Design review of a minibinder against a YCII-related domain-containing protein

The site on this YCII-related domain-containing protein posed a problem of mixed chemistry. Its largely helical surface placed isoleucines and leucines among acidic and small polar side chains, with two arginines on a nearby strand and loop. A binder had to cover nonpolar surface while accommodating charges that are costly to remove from water.

Target sequence: MFILNLTYIKPIIEVEKYLDTHISFLEKYYKEEKFICSGRKNPRTGGIILCNAQNIDEVNTIIKEDPFYKEKVATYEITEFIPTKYDDNFKSFC

Starting sequence of the 92-residue binder: SLIELILEEKIENVENAKNEFMELLEKFENGEVSLEDAQDAFYEMVVYKQELTKFVEENGLEEDPEVAQFLEEMRFLIFEKYELLEDYQAQQ

This is the structural model for those sequences.
């Protein structure tokens, strides 16, 4: 399971320019059951995506479709972890 | 032309989806519908806006001043309302 940590590196106007296509990217991967949840960070320096891709190669393929990655609006930091303990409501994602 | 008629239809679809979203957002703020109802309408508006954007790009209409202004206005609205919906979600 992967944590995708996005950090904005361009001004807010660039985020505004690509947000709608970024939203469409998120919807695609929710529909494909690759994304579990996502949201903005606090403080609002970017966002987090919890991703259940098969491996890091798939994660990198997915990331390349993100307008925020393509246009260098954000950087991605990828952390893989193995969920060995979780709430029963989370079990279906494991 | 056919292109102009389709363009007008796609703009109207975005405007109708925007109006529906704005109505549901107001109803949510008044306690009449769920946040999910407003969010669903928001995402539908984004879909229609992306369909218009795709049509504009496929037909080389990016430099039409009315089209460019409309798409810019929708981009700012989508950003503003996305941030607002995220604020509401955080309060639940």
């Amino acid at each position: 399971m992967f944590i995708l940590n996005l950090t904005y590196i361009k001004p807010i106007i660039e985020v505004e320019k690509y947000l709608d296509t970024h939203i469409s990217f998120l919807e695609k991967y929710y529909k494909e059951e690759k994304f579990i949840c996502s949201g903005r960070k606090n403080p609002r320096t970017g966002g987090i995506i919890l991703c259940n891709a098969q491996n890091i190669d798939e994660v990198n393929t997915i990331i390349k479709e993100d307008p925020f990655y393509k246009e260098k609006v954000a950087t991605y930091e990828i952390t893989e972890f193995i969920p060995t303990k979780y709430d029963d409501n989370f079990k279906s994602f494991c | 032309s056919l292109i102009e008629l389709i363009l007008e239809e796609k703009i109207e679809n975005v405007e109708n989806a925007k109006n529906e979203f704005m109505e549901l957002l107001e109803k949510f703020e008044n306690g009449e519908v769920s946040l999910e109802d407003a969010q669903d309408a928001f995402y539908e508006m984004v879909v229609y806006k992306q369909e218009l954007t795709k049509f504009v790009e496929e037909n080389g209409l990016e430099e039409d001043p009315e089209v460019a202004q409309f798409l810019e206005e929708m981009r700012f609205l989508i950003f503003e309302k996305y941030e607002l919906l995220e604020d509401y979600q955080a309060q639940q």

All structures and binding effects described here were computed rather than measured. The binder faced the site with its second and third helices. Each mutant was made from, and compared with, the parent sequence, meaning the best design at that point.

1. The change Glu83 to Asp shortened an acid in binder helix 3 that formed salt bridges with target Arg40 and Arg44. When introduced into this binder, it had no appreciable effect on predicted binding and was not kept. Aspartate made both bridges, and binder Glu86 gained one with target Arg40. The long, flexible arginines could apparently accommodate a shorter partner.

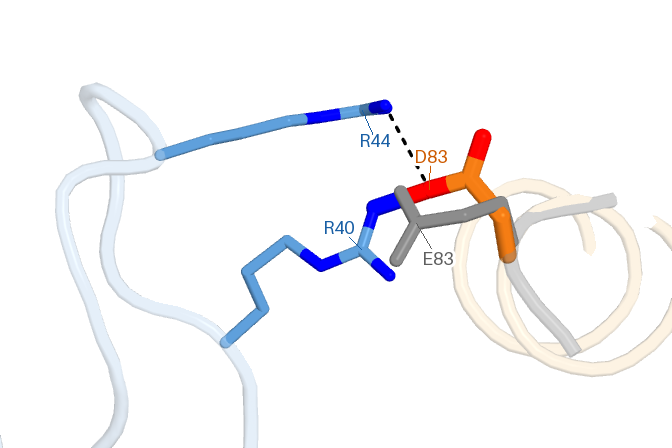
Glu83 to Asp, with the old side chain in gray, the new one in orange, and target Arg40 and Arg44 in blue. Here and below, any dashes link polar atoms that lie close in one sampled model; the text goes by what most predictions agree on, which may be fewer bonds.

2. Ser34 to Glu added a charge at a binder loop position that had no persistent contact with the target. The change was predicted to leave binding about the same, and serine stayed. Glutamate found no partner either. Elsewhere, binder Lys49 and Phe76 lost their packing against target Asp20 and Glu16, respectively, and binder Asp87 lost its bridge to target Arg44, at no evident cost.

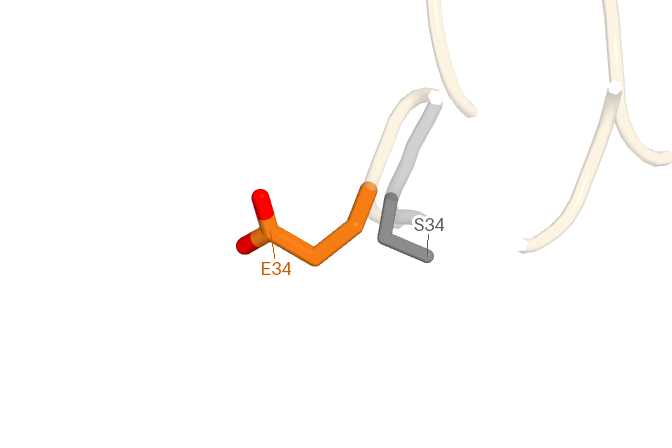
Ser34 to Glu, with no target residue near enough to be drawn.

3. Lys49 to His replaced a residue in binder helix 2 that lay against target Asp20 and formed a salt bridge with it. Carrying this change, the binder had a weaker modelled interaction than the parent sequence, so lysine was retained. The mutant could not be placed reliably on the target. Histidine is shorter and mostly uncharged at neutral pH, so it probably could not replace the ion pair.

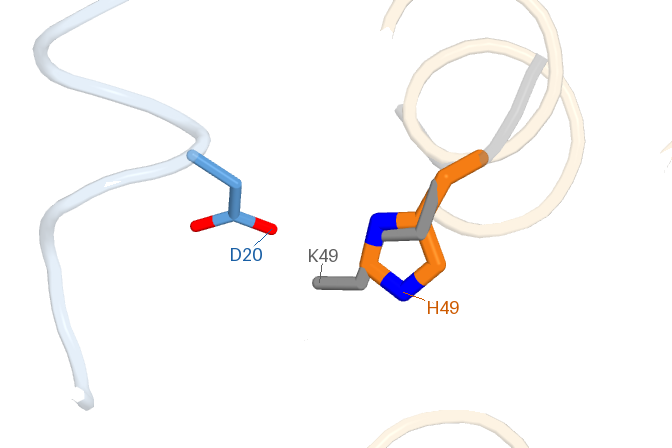
Lys49 to His, shown with target Asp20.

4. Phe79 to Asn exchanged a ring in binder helix 3, which touched target Ile12, Glu16 and Leu19, for a small amide. In this binder, the change impaired predicted binding and was dropped. No dependable bound structure emerged, but a short polar group would be expected to cover the target's isoleucine and leucine poorly.

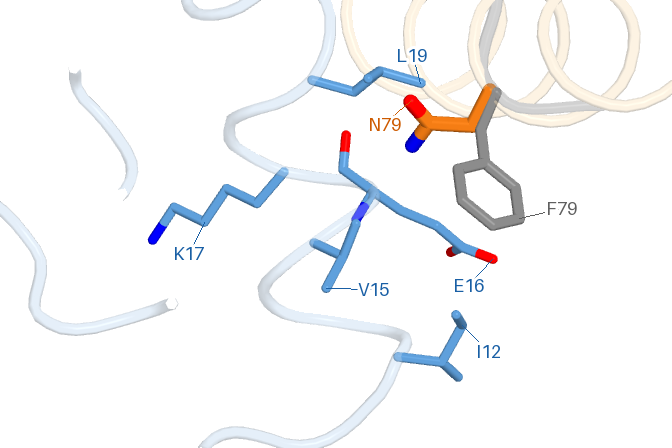
Phe79 to Asn, laid onto the parent's pose, with target Ile12, Val15, Glu16, Lys17 and Leu19.

5. Phe79 to Ile put a branched hydrocarbon in place of the same ring, opposite target Ile12, Glu16 and Leu19. The computation predicted weaker binding, and phenylalanine remained. This mutant's placement was also uncertain. Together with the asparagine result, it suggested that hydrophobicity alone was insufficient and that the ring's reach or flat shape mattered.

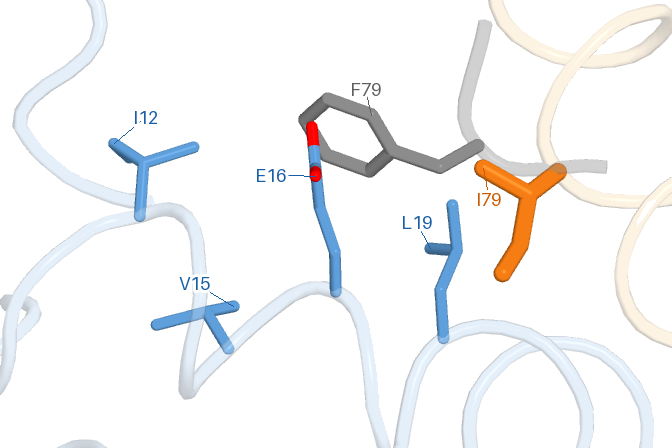
Phe79 to Ile, shown with target Ile12, Val15, Glu16 and Leu19.

6. Arg75 to Tyr altered a residue in binder helix 3 that rested against target Lys17. With tyrosine, the binder formed a weaker predicted interaction than the parent sequence, and the change was set aside. The model gave no trustworthy arrangement, and the original contact did not explain the loss. Attraction between arginine and nearby target acids may have contributed.

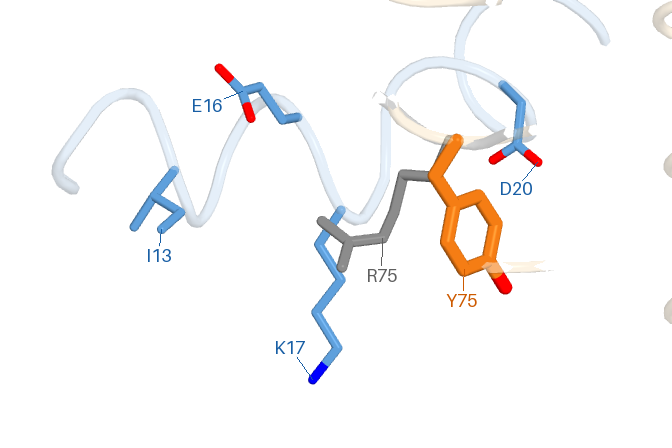
Arg75 to Tyr, shown with target Ile13, Glu16, Lys17 and Asp20.

7. Glu83 to Lys reversed the charge of the binder residue that bridged target Arg40 and Arg44. Once introduced, the change impaired computed binding, so it was not adopted. The mutant's contacts could not be established. The likely cause was that a positive side chain gave up both ion pairs and repelled the arginines.

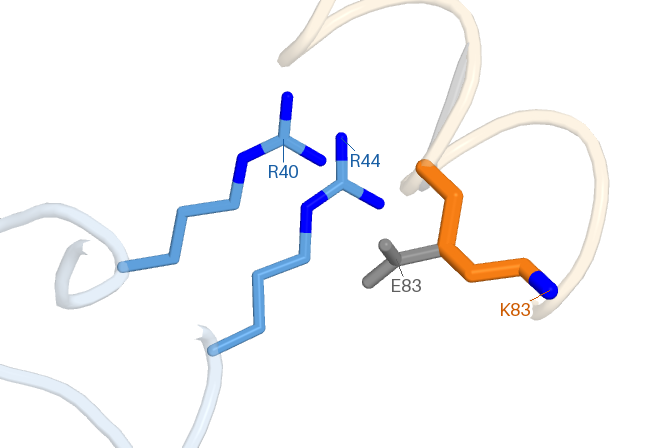
Glu83 to Lys, laid onto the parent's pose, with target Arg40 and Arg44.

8. Glu83 to Leu substituted a nonpolar side chain of similar size for the acid paired with target Arg40 and Arg44. It was predicted to weaken binding, and glutamate stayed. The bound geometry was again unresolved. Since leucine brought no positive charge, losing the acid seemed sufficient to do harm, consistent with the tolerance for aspartate.

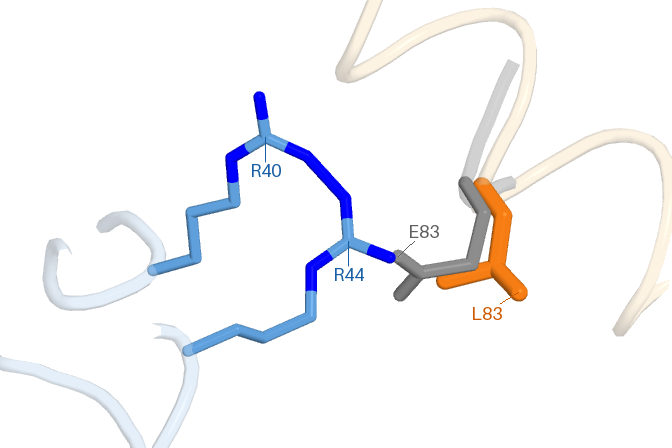
Glu83 to Leu, shown with target Arg40 and Arg44.

9. Val46 to Ile added one carbon to a residue in binder helix 2 that sat against target Asp20 and Ile23. Carrying isoleucine, the binder formed a stronger predicted interaction, and this mutant became the parent sequence. Ile46 touched the same residues, perhaps filling the space more completely. Binder Gln50 also gained a hydrogen bond to target Ser24 while losing its packing against target Asp20 and Thr21, so part of the effect may have been indirect.

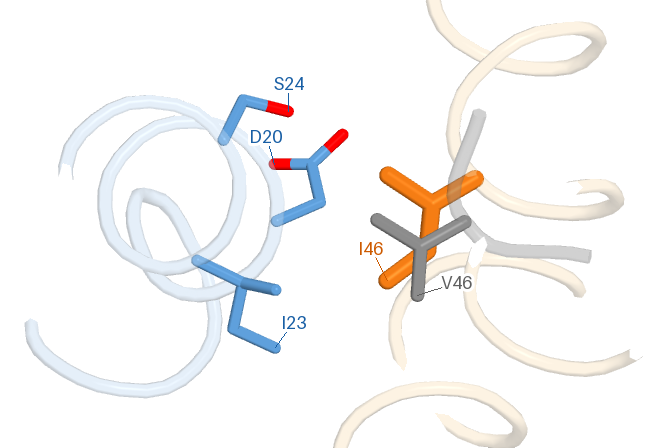
Val46 to Ile, shown with target Asp20, Ile23 and Ser24.

10. Glu83 to Phe placed an aromatic ring where the binder had salt bridges to target Arg40 and Arg44. Introduced into the new parent, it impaired modelled binding and was discarded. The ring lay against Arg44, but both bridges were gone. Aromatic rings can associate favorably with arginine, yet here that contact appeared to be a poor substitute for an opposite charge.

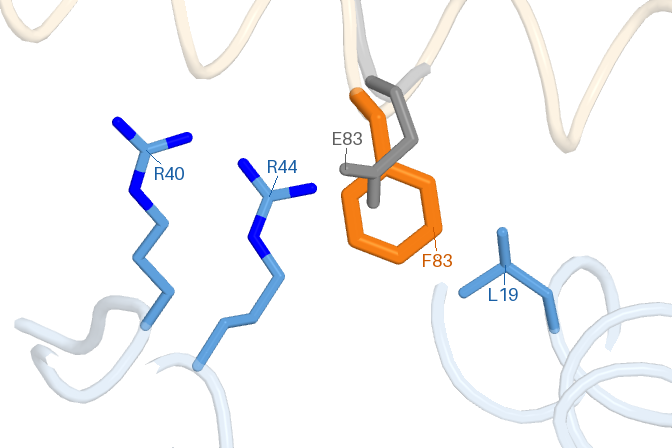
Glu83 to Phe, shown with target Leu19, Arg40 and Arg44.

11. Phe42 to Asp replaced a ring in binder helix 2 that only grazed target Ile23. The change was predicted to weaken binding greatly and was rejected. No reliable complex was obtained, and so light a contact did not account for so large a loss. The ring may have supported the binder's own helix packing, or aspartate may have been costly beside a nonpolar patch on an acidic target helix.

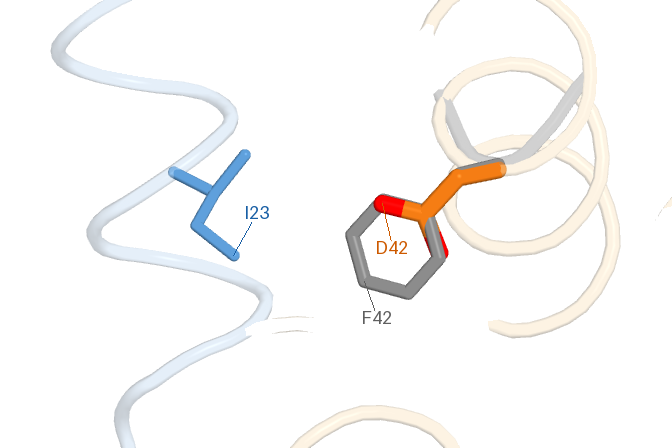
Phe42 to Asp, laid onto the parent's pose, with target Ile23.

12. Gln50 to Ile changed a residue in binder helix 2 that hydrogen-bonded to target Ser24 and to the backbone of target Asp20. With this change, the modelled interaction was far stronger than that of the parent sequence, and Ile50 was carried forward with Ile46. Isoleucine gave up the hydrogen bonds and settled against target Asp20 and Thr21, while binder Arg75 gained contact with target Glu16. Hydrogen bonds at a surface compete with water, so covering the carbon atoms of these polar residues was plausibly worth more.

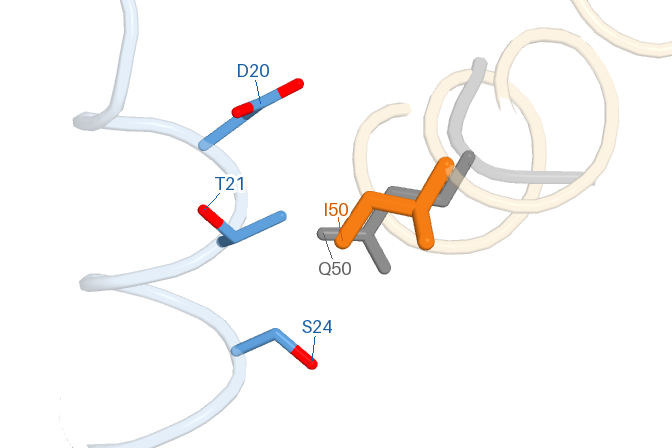
Gln50 to Ile, shown with target Asp20, Thr21 and Ser24.

13. Tyr82 to Val shortened a side chain in binder helix 3 that spanned target Leu19 and Ile23. In this binder, it impaired predicted binding, and tyrosine was kept. Valine still touched Ile23 but no longer reached Leu19. Binder Glu86 switched from packing against target Arg40 to a salt bridge with it, which apparently did not make up for the lost nonpolar coverage.

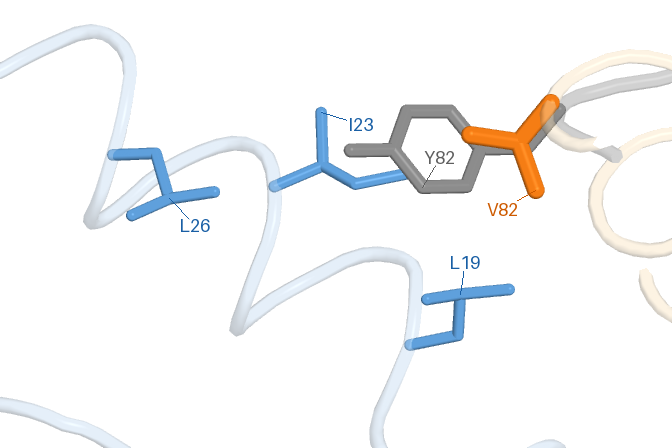
Tyr82 to Val, shown with target Leu19, Ile23 and Leu26.

14. Ile46 to Glu put an acid at the binder position that contacted target Asp20 and Ile23. The calculation predicted much weaker binding, so isoleucine remained. The mutant had no well-defined binding mode. A carboxylate here would probably repel Asp20 and lose hydration against Ile23, penalties that neither valine nor isoleucine would incur.

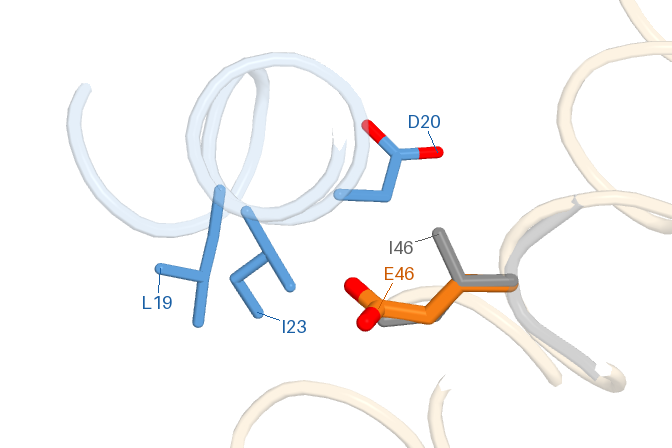
Ile46 to Glu, laid onto the parent's pose, with target Leu19, Asp20 and Ile23.

15. Val47 to Glu put an acid at the next position in binder helix 2, where valine had no lasting target contact. Carrying it, the binder formed a stronger computed interaction than the parent sequence, and Glu47 was kept alongside Ile46 and Ile50. Glutamate made a hydrogen bond to target Ser24, the former partner of binder Gln50. It likely helped by engaging that serine from a position where no interface packing had to be sacrificed.

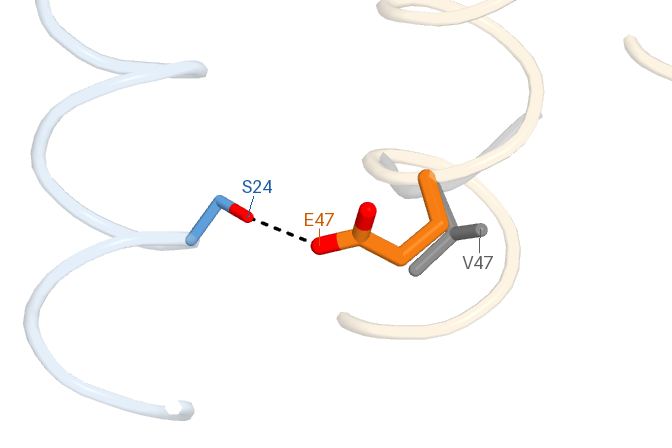
Val47 to Glu, shown with target Ser24.

16. Ile78 to Arg introduced a positive charge where binder helix 3 leaned on target Asp20. When made in this binder, the change severely impaired predicted binding and was not retained. Arginine formed salt bridges with target Glu16 and Asp20 and touched target Leu19. However, binder Ile46 lost contact with target Ile23, and binder Phe79 with target Ile12 and Leu19. Making room for the long, charged side chain seemed to disrupt packing worth more than the new ion pairs.

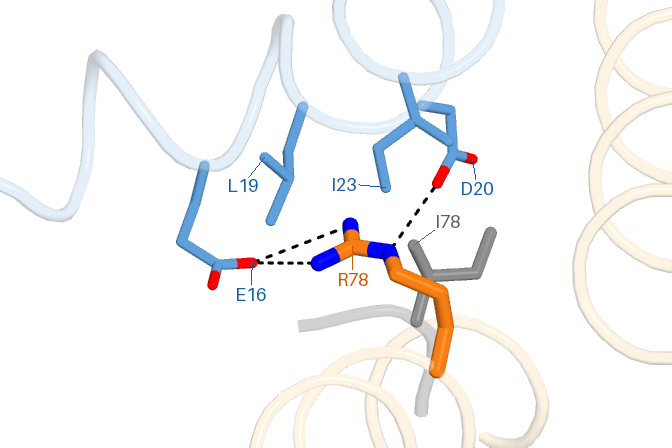
Ile78 to Arg, shown with target Glu16, Leu19, Asp20 and Ile23.

17. Tyr43 to Arg replaced a ring in binder helix 2 that lay across target Ile23 and Glu27. The change was predicted to weaken binding, and the parent sequence stood. Arginine kept contact with Glu27 and formed a salt bridge with it, but no longer touched Ile23. As at binder position 78, added charge pairing appeared not to repay lost hydrophobic contact.

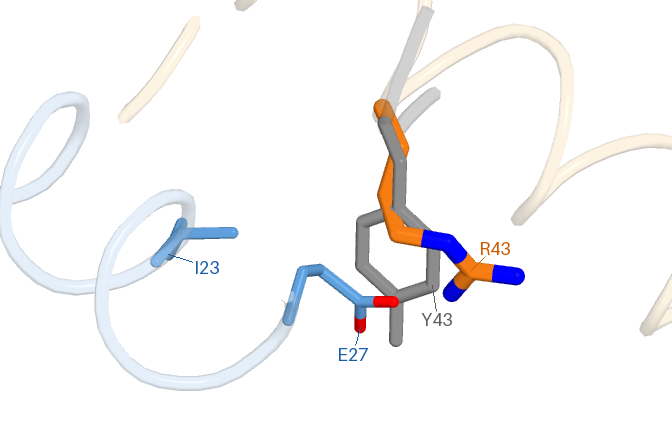
Tyr43 to Arg, shown with target Ile23 and Glu27.

The best design overall was mutant 15, which combined Val46 to Ile, Val47 to Glu and Gln50 to Ile, all in helix 2. It was predicted to bind far better than the starting design, and its interface was modelled with confidence.

Final sequence: SLIELILEEKIENVENAKNEFMELLEKFENGEVSLEDAQDAFYEMIEYKIELTKFVEENGLEEDPEVAQFLEEMRFLIFEKYELLEDYQAQQ

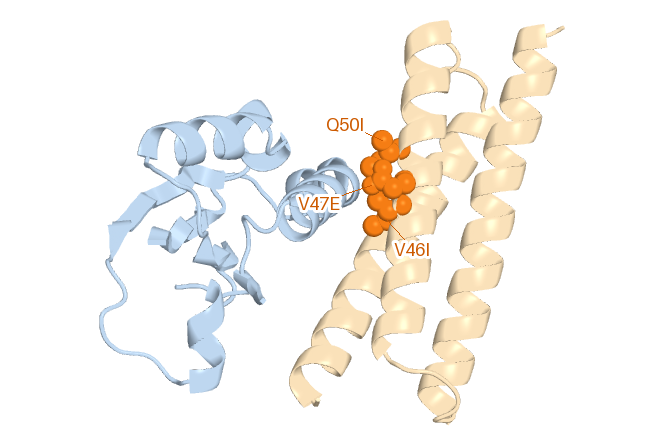
The whole final complex, with the target in pale blue, the binder in pale orange and the side chains that differ from the start as orange spheres.

For this target, the predictions favored a nonpolar binder face over target Ile12, Leu19 and Ile23 that extended across Asp20 and Thr21. Isoleucine suited binder positions 46, 50 and 78, with the largest gain at 50. Aromatic rings were preferred to the alternatives tried at binder Phe42, Tyr43, Phe79 and Tyr82. Around this face, the models favored lysine at binder position 49 for target Asp20, glutamate at 47 for target Ser24, arginine at 75 beside target Glu16, and either acid at 83 for the target arginines. In the final model, binder Glu83 paired with target Arg44, and binder Asp87, which was never varied, paired with target Arg40.

The predictions argued against shrinking the binder's rings, removing or reversing the charge at position 83, and especially placing an acid at 42 or 46 or an arginine at 78. They favored a new polar contact where it left the packing intact, and disfavored salt bridges gained at the expense of hydrophobic coverage.